Engineer: The target is an IDEAL domain-containing protein: MLPHTCRVGDLVEVIEYAHECHGCIGKIVKKSDIQITVDFNGKLIDCLPSSLILKARVGSTKYKALAETIEASQTRNLTREDFNDLINYALDIRDFEWAYELKQRRDS

The starting minibinder is: GSSMSLEEAEAELERLIREGEVSEEAIEEVISLMLEAIAREASPELRIEQGENLAKKLVEGESYREIAENMVELAKEGIVKLAAEKAAQ

Folding the sequences together gives this model.
């Protein structure tokens, strides 16, 4: 169950069995009293709070580790071109640790 | 970013290396401009290869100064030649 103290930016997992994104982890981008809008890799889906659990609060050490885990799971489906696009973006923003990680994933 | 030719970026990087009081941020900026120039004047593939090597060295703990010294030598010896060879393929 999602705590009422959740914030925009927090990572959440869909636990509702019948939900199309069951088991997916996404980021809260909008919160209302009734619904939580979650970003699943660019796809925005409105979820009931009862369908979600909190995985990591934004800014926590757990947040960084979990974000890296999500990236690794998603990259199993990326093409070599997709990795190269991400590497170029990481280089553009000078995130060299991420660029190197992407290179390692591409070549693994 | 601003446009700088590969030759200009190499010269500026060499100038910064010679100066002992230049910040790591200044060197990083010129390295970034050099990578953009590589993409334009050689190939996007070479930019990625050089950017990956840069990233690897940074993760391994090398300073921007140390990396820049190596990049200037490699650029003079091979980056432009290698890019020309790949573009011809």
């Amino acid at each position: 169950m999602l705590p009422h103290t959740c914030r925009v930016g927090d990572l959440v997992e869909v636990i509702e069995y019948a939900h199309e994104c069951h088991g997916c982890i996404g980021k809260i981008v909008k919160k209302s009293d009734i619904q939580i809008t979650v970003d699943f890799n660019g796809k925005l889906i409105d979820c009931l709070p009862s369908s979600l659990i909190l995985k990591a609060r934004v800014g926590s050490t757990k947040y960084k580790a979990l974000a890296e885990t999500i990236e690794a799971s998603q990259t199993r489906n990326l093409t070599r071109e997709d990795f190269n696009d991400l590497i170029n973006y990481a280089l553009d923003i000078r995130d060299f640790e991420w660029a190197y990680e992407l290179k390692q994933r591409r070549d693994s | 970013g601003s446009s700088m030719s590969l030759e200009e970026a190499e010269a500026e990087l060499e100038r910064l290396i010679r100066e002992g009081e230049v910040s790591e941020e200044a060197i990083e900026e010129v390295i970034s401009l050099m990578l953009e120039a590589i993409a334009r004047e050689a190939s996007p593939e070479l930019r990625i290869e050089q950017g990956e090597n840069l990233a690897k060295k940074l993760v391994e703990g090398e300073s921007y100064r140390e990396i820049a010294e190596n990049m200037v030598e490699l650029a003079k010896e091979g980056i432009v030649k290698l890019a020309a060879e790949k573009a011809a393929q």

Analyst: All structures here are modeled, so every effect on binding is a prediction rather than a measurement.

Engineer: Choose one label for the binder swaps E29S/E52Q: beneficial, detrimental, or neutral.

Analyst: Detrimental, by prediction. Position 29 lies in helix 2 and position 52 in helix 3, and both lose a negative charge. Neither design is placed reliably on the target, so contacts cannot explain the decline. The start remains the parent, the design we build on.

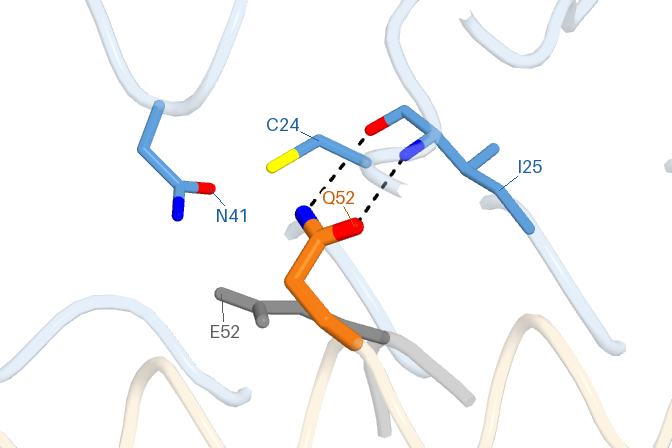
E52Q near target C24, I25 and N41, with the old binder overlaid on the new pose, the old side chain gray, the new one orange and target residues blue. Dashes in these pictures mark polar contacts in a single prediction; some don't hold up in repeat predictions, and the text doesn't count them.

Engineer: If we introduce E28R, should we expect improvement?

Analyst: No, expect a decline. This reverses a charge on helix 2, and the binding arrangement stays uncertain. The parent stands.

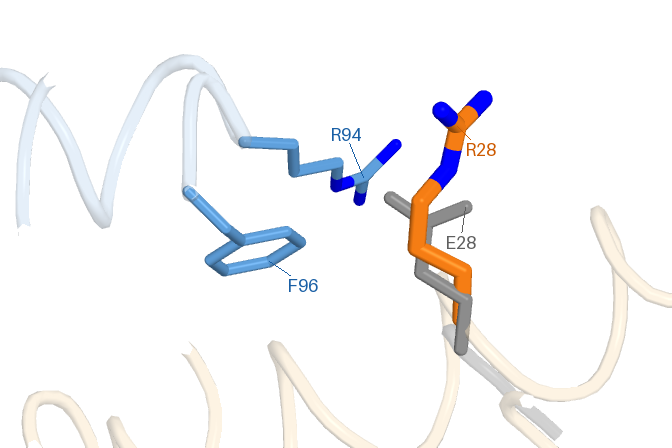
E28R with target R94 and F96.

Engineer: Give me a call on I48M/N53R: keep, cut, or indifferent?

Analyst: Cut; predicted binding worsens. Helix 3 gains a flexible methionine and a positive charge. There is no dependable pose to interpret, and neither swap can be blamed alone.

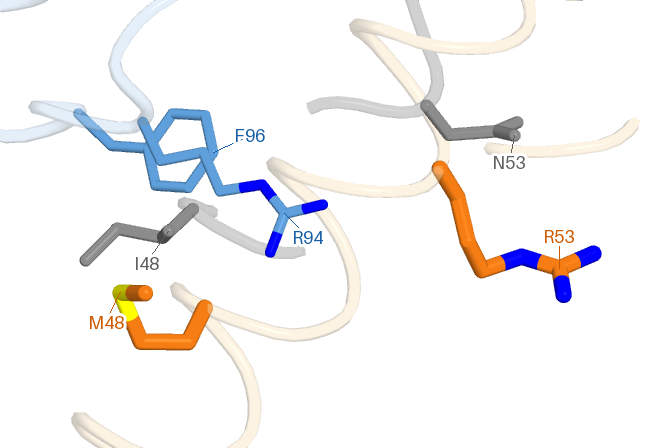
I48M/N53R with target R94 and F96, the old binder overlaid on the new pose.

Engineer: Sort E52K into a bin: stronger binder, weaker binder, or no change.

Analyst: Weaker binder, as modeled, so it is dropped. Trading acid for base at 52 leaves the pose unresolved.

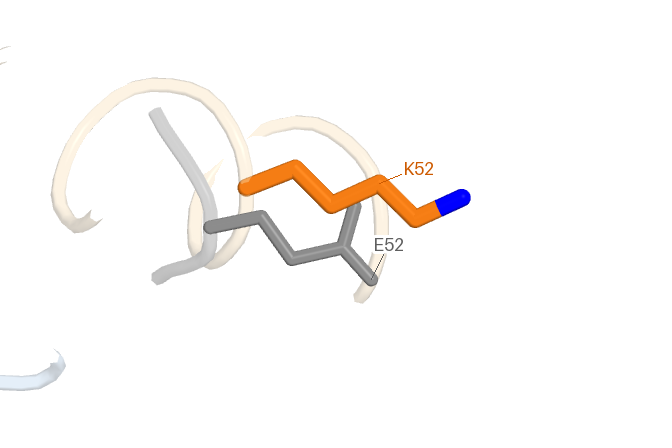
E52K, with the old binder overlaid on the new pose and no target residue close enough to draw.

Engineer: Is E52Q alone beneficial, detrimental, or neutral?

Analyst: Detrimental in the prediction, and the parent stays. Glutamine keeps roughly glutamate's size without its charge, so simply removing that charge appears not to help. Contacts remain uncertain.

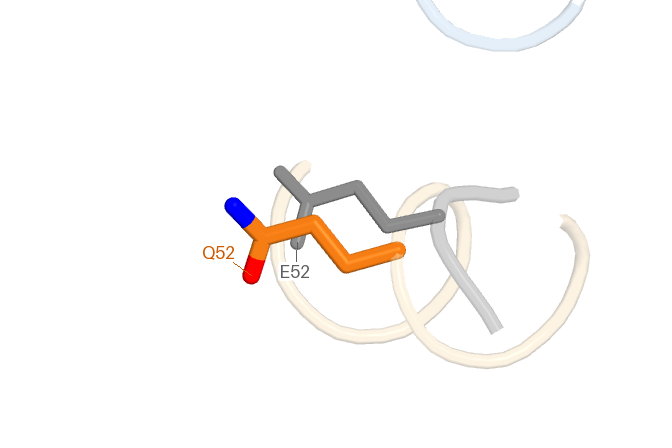
E52Q, with the old binder overlaid on the new pose and no target residue within drawing range.

Engineer: Should we expect E28S/R47L to improve the binder?

Analyst: No, expect a decline. Helix 2 loses an acid and helix 3 trades arginine for a hydrophobic residue. Without a trustworthy pose, the cause is unclear. Neither swap carries forward.

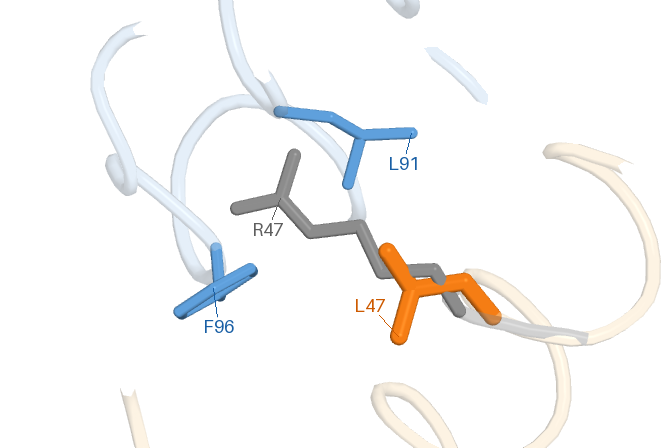
R47L with target L91 and F96, the old binder overlaid on the new pose.

Engineer: Your call on R47Q: keep, cut, or indifferent?

Analyst: Cut; computed binding worsens. This single swap suggests that the charge or reach of binder R47 matters, though there are no reliable contacts to show why.

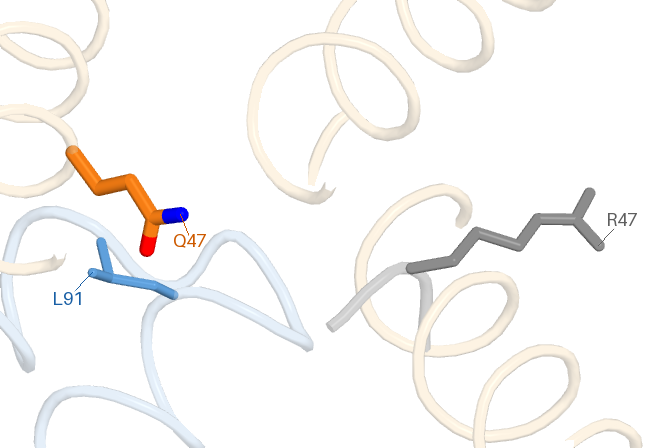
R47Q with target L91, the old binder overlaid on the new pose.

Engineer: Which bin for E52I: stronger, weaker, or no change?

Analyst: Stronger binder, by prediction, and the new parent. The binder now takes a well-defined pose, with its I52 against target I87 and K103. A branched hydrocarbon plausibly suits both that isoleucine and the nonpolar stem of the lysine.

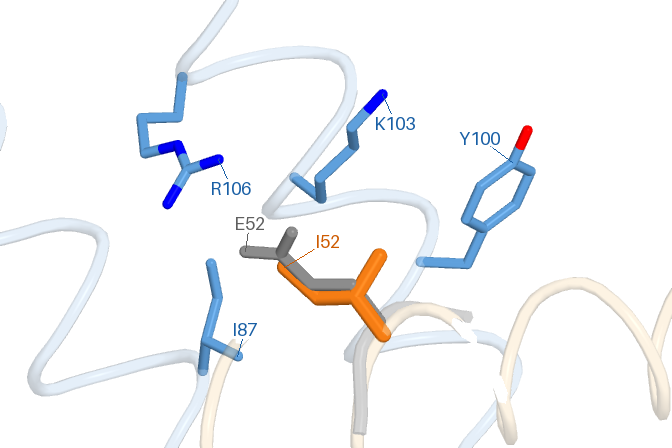
E52I with target I87, Y100, K103 and R106.

Engineer: Label I48L: beneficial, detrimental, or neutral.

Analyst: Beneficial, with a large predicted gain, so L48 joins the parent. Binder I48 rests against target N84 and N88, whereas L48 meets N84 and I87. The two side chains are the same size but branch differently, so leucine probably fits better beside the target's hydrophobic I87.

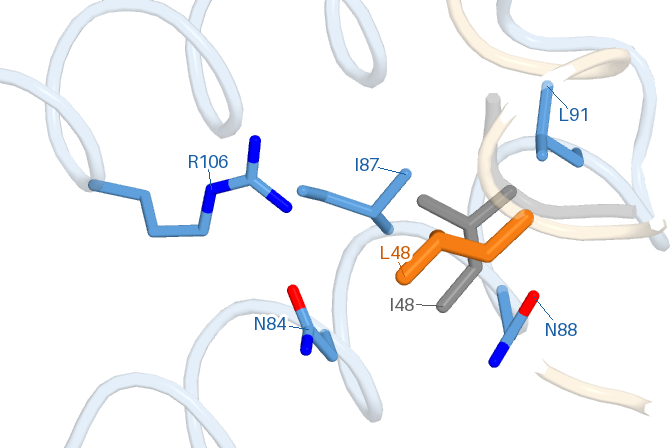
I48L with target N84, I87, N88, L91 and R106.

Engineer: If we introduce E28R into this parent, should it improve?

Analyst: No, expect a steep decline. Binder E28 lies against target R94 and forms a salt bridge with it. With R28, the pose becomes uncertain. Replacing attraction with repulsion is a likely cause, consistent with this swap's earlier result. E28 stays.

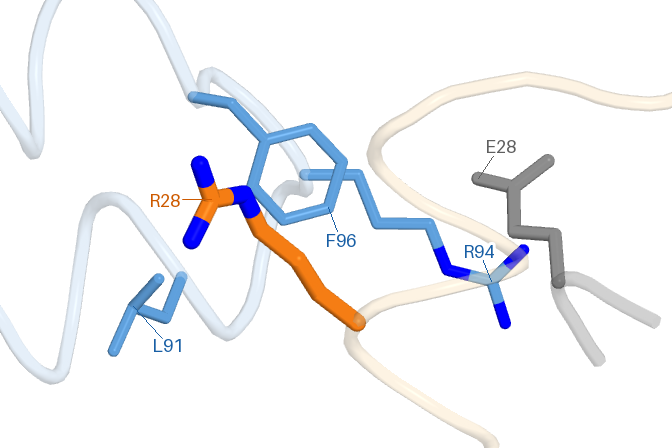
E28R with target L91, R94 and F96, the variant overlaid on the parent's pose.

Engineer: Keep, cut, or indifferent on K56E/K57I?

Analyst: Keep; modeled binding improves, making this the parent. On helix 3, position 56 contacts target Y100 before and after, while 57 has no consistent target contact in either form. Elsewhere, binder I31 gains contact with target F96, and binder L35 with target R94 and F96. Binder E28 loses its packing against target R94, binder E29 its salt bridge to that arginine, and binder L54 its contact with target F96. Shedding positive charge may suit a surface bearing R94 and K103, but the swaps cannot be credited separately.

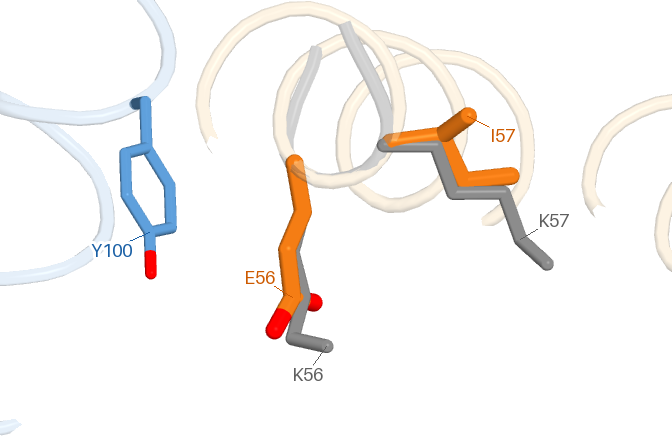
K56E/K57I with target Y100.

Engineer: Sort E60R: stronger, weaker, or no change.

Analyst: No change is predicted, so the parent keeps E60. This helix 3 glutamate leans on target Y100 and hydrogen-bonds to it. Arginine keeps only the packing, which suggests the hydrogen bond is dispensable here.

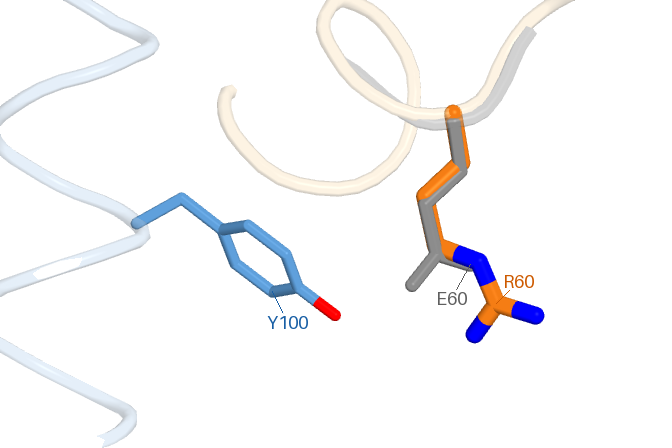
E60R with target Y100.

Engineer: One label for I52E/E60K: beneficial, detrimental, or neutral?

Analyst: Neutral, as computed, and the parent is unchanged. Binder position 52 loses target I87, still meets K103 and gains a salt bridge to R106. Binder position 60 loses its hydrogen bond and only grazes target Y100. The new bridge may offset the lost packing, making glutamate tolerable at 52 in this setting, although the paired swaps leave that uncertain.

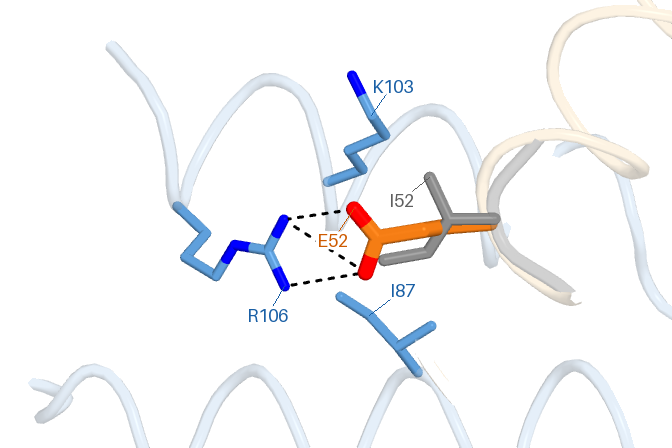
I52E with target I87, K103 and R106.

Engineer: Should we expect improvement from I31A/L35Y?

Analyst: Yes, improvement is expected, and both helix 2 swaps enter the parent. Binder A31 retains the contact I31 makes with target F96. Binder L35 touches target R94 and F96, whereas Y35 sits against L91 and hydrogen-bonds to D92. Binder S32 also gains contact with target R94, binder L54 regains target F96, and binder E56 forms a salt bridge with target K103. The smaller alanine may let the helices settle while tyrosine supplies both a ring and a hydroxyl, but the gain belongs to the pair.

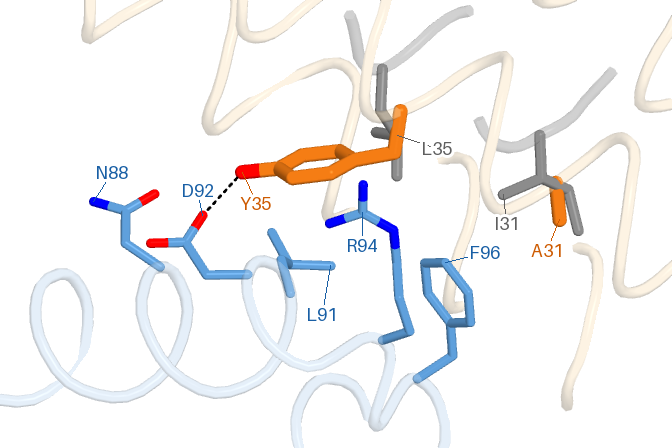
I31A/L35Y with target N88, L91, D92, R94 and F96.

Engineer: Give me a call on A31I/E60Y: keep, cut, or indifferent?

Analyst: Cut; predicted binding worsens. Binder position 31 still touches target F96, and position 60 still meets target Y100 but without its hydrogen bond. Binder E56 trades its bridge to target K103 for a hydrogen bond to Y100. Target R94 loses packing with binder S32 and gains a bridge to binder E36. Since the hydrogen bond from 60 seems dispensable, bulk at 31 is a plausible cause, though the tyrosine could also be responsible.

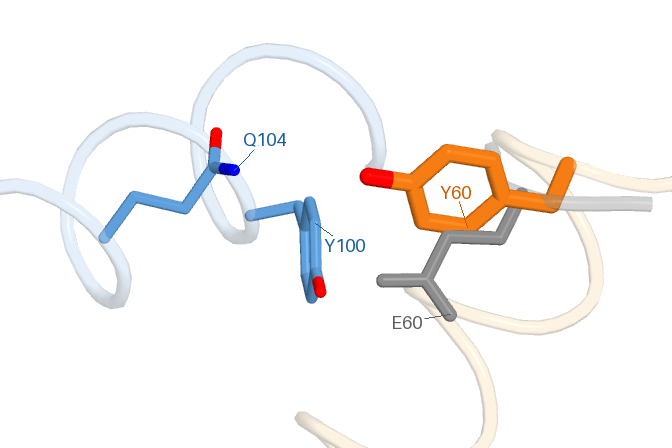
E60Y with target Y100 and Q104.

Engineer: Where does I52S go: stronger, weaker, or no change?

Analyst: Weaker binder, by prediction, so the parent keeps I52. Serine still touches target K103 but loses I87. Binder A55 gains contact with target Y100, while binder S32 loses its packing against target R94. Serine is probably too short to supply either isoleucine's packing or a substitute like glutamate's salt bridge.

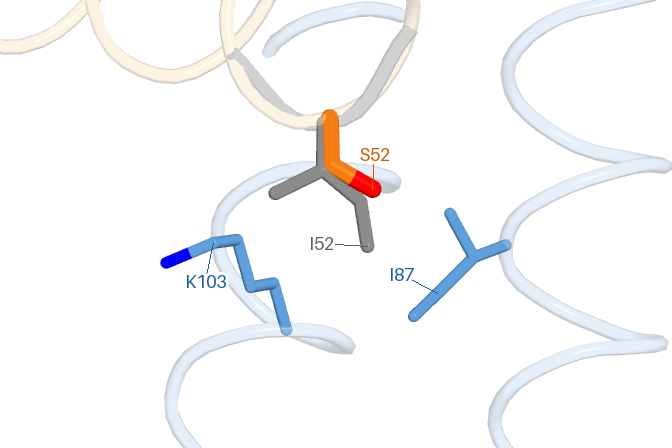
I52S with target I87 and K103, the old binder overlaid on the new pose.

Engineer: Which design is best overall?

Analyst: The one carrying I31A/L35Y/I48L/E52I/K56E/K57I. It is predicted to bind far better than the start, with a confidently modeled interface. Its sequence is: GSSMSLEEAEAELERLIREGEVSEEAIEEVASLMYEAIAREASPELRLEQGINLAEILVEGESYREIAENMVELAKEGIVKLAAEKAAQ

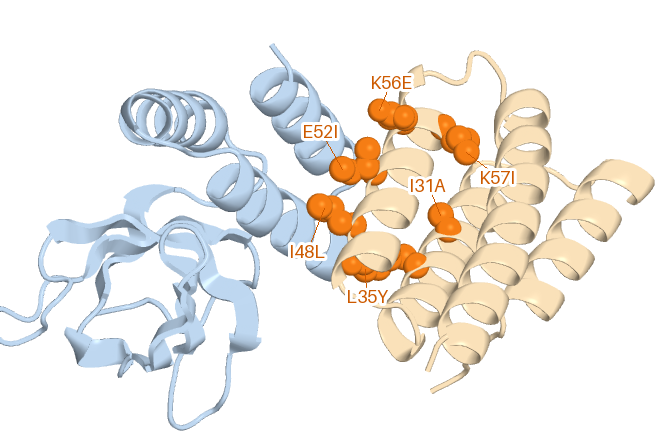
The whole final complex, with the target pale blue, the binder pale orange and side chains that differ from the start as orange spheres.

Engineer: What does this target want from a binder?

Analyst: The predictions favor hydrophobic packing bordered by matched polar groups. On binder helix 3, they favor leucine at 48 against target N84 and I87, and isoleucine at 52 against target I87 and K103. Binder A31, L54, A55 and L58 give target F96 a nonpolar surround, and binder V59 covers target E97 and Y100. On helix 2, a small residue at 31 is favored together with tyrosine at 35, which reaches target L91 and D92.

Among the polar contacts, binder R47 pairs with target D92, binder E56 pairs with target K103, and binder S32 hydrogen-bonds to target R94. Binder position 60, beside target Y100, accepts glutamate or arginine.

The predictions argue against arginine at binder position 28 near target R94, glutamine at 47, and serine at 52, as well as glutamine or lysine at 52 in the starting design. They also disfavor restoring isoleucine at 31 together with tyrosine at 60.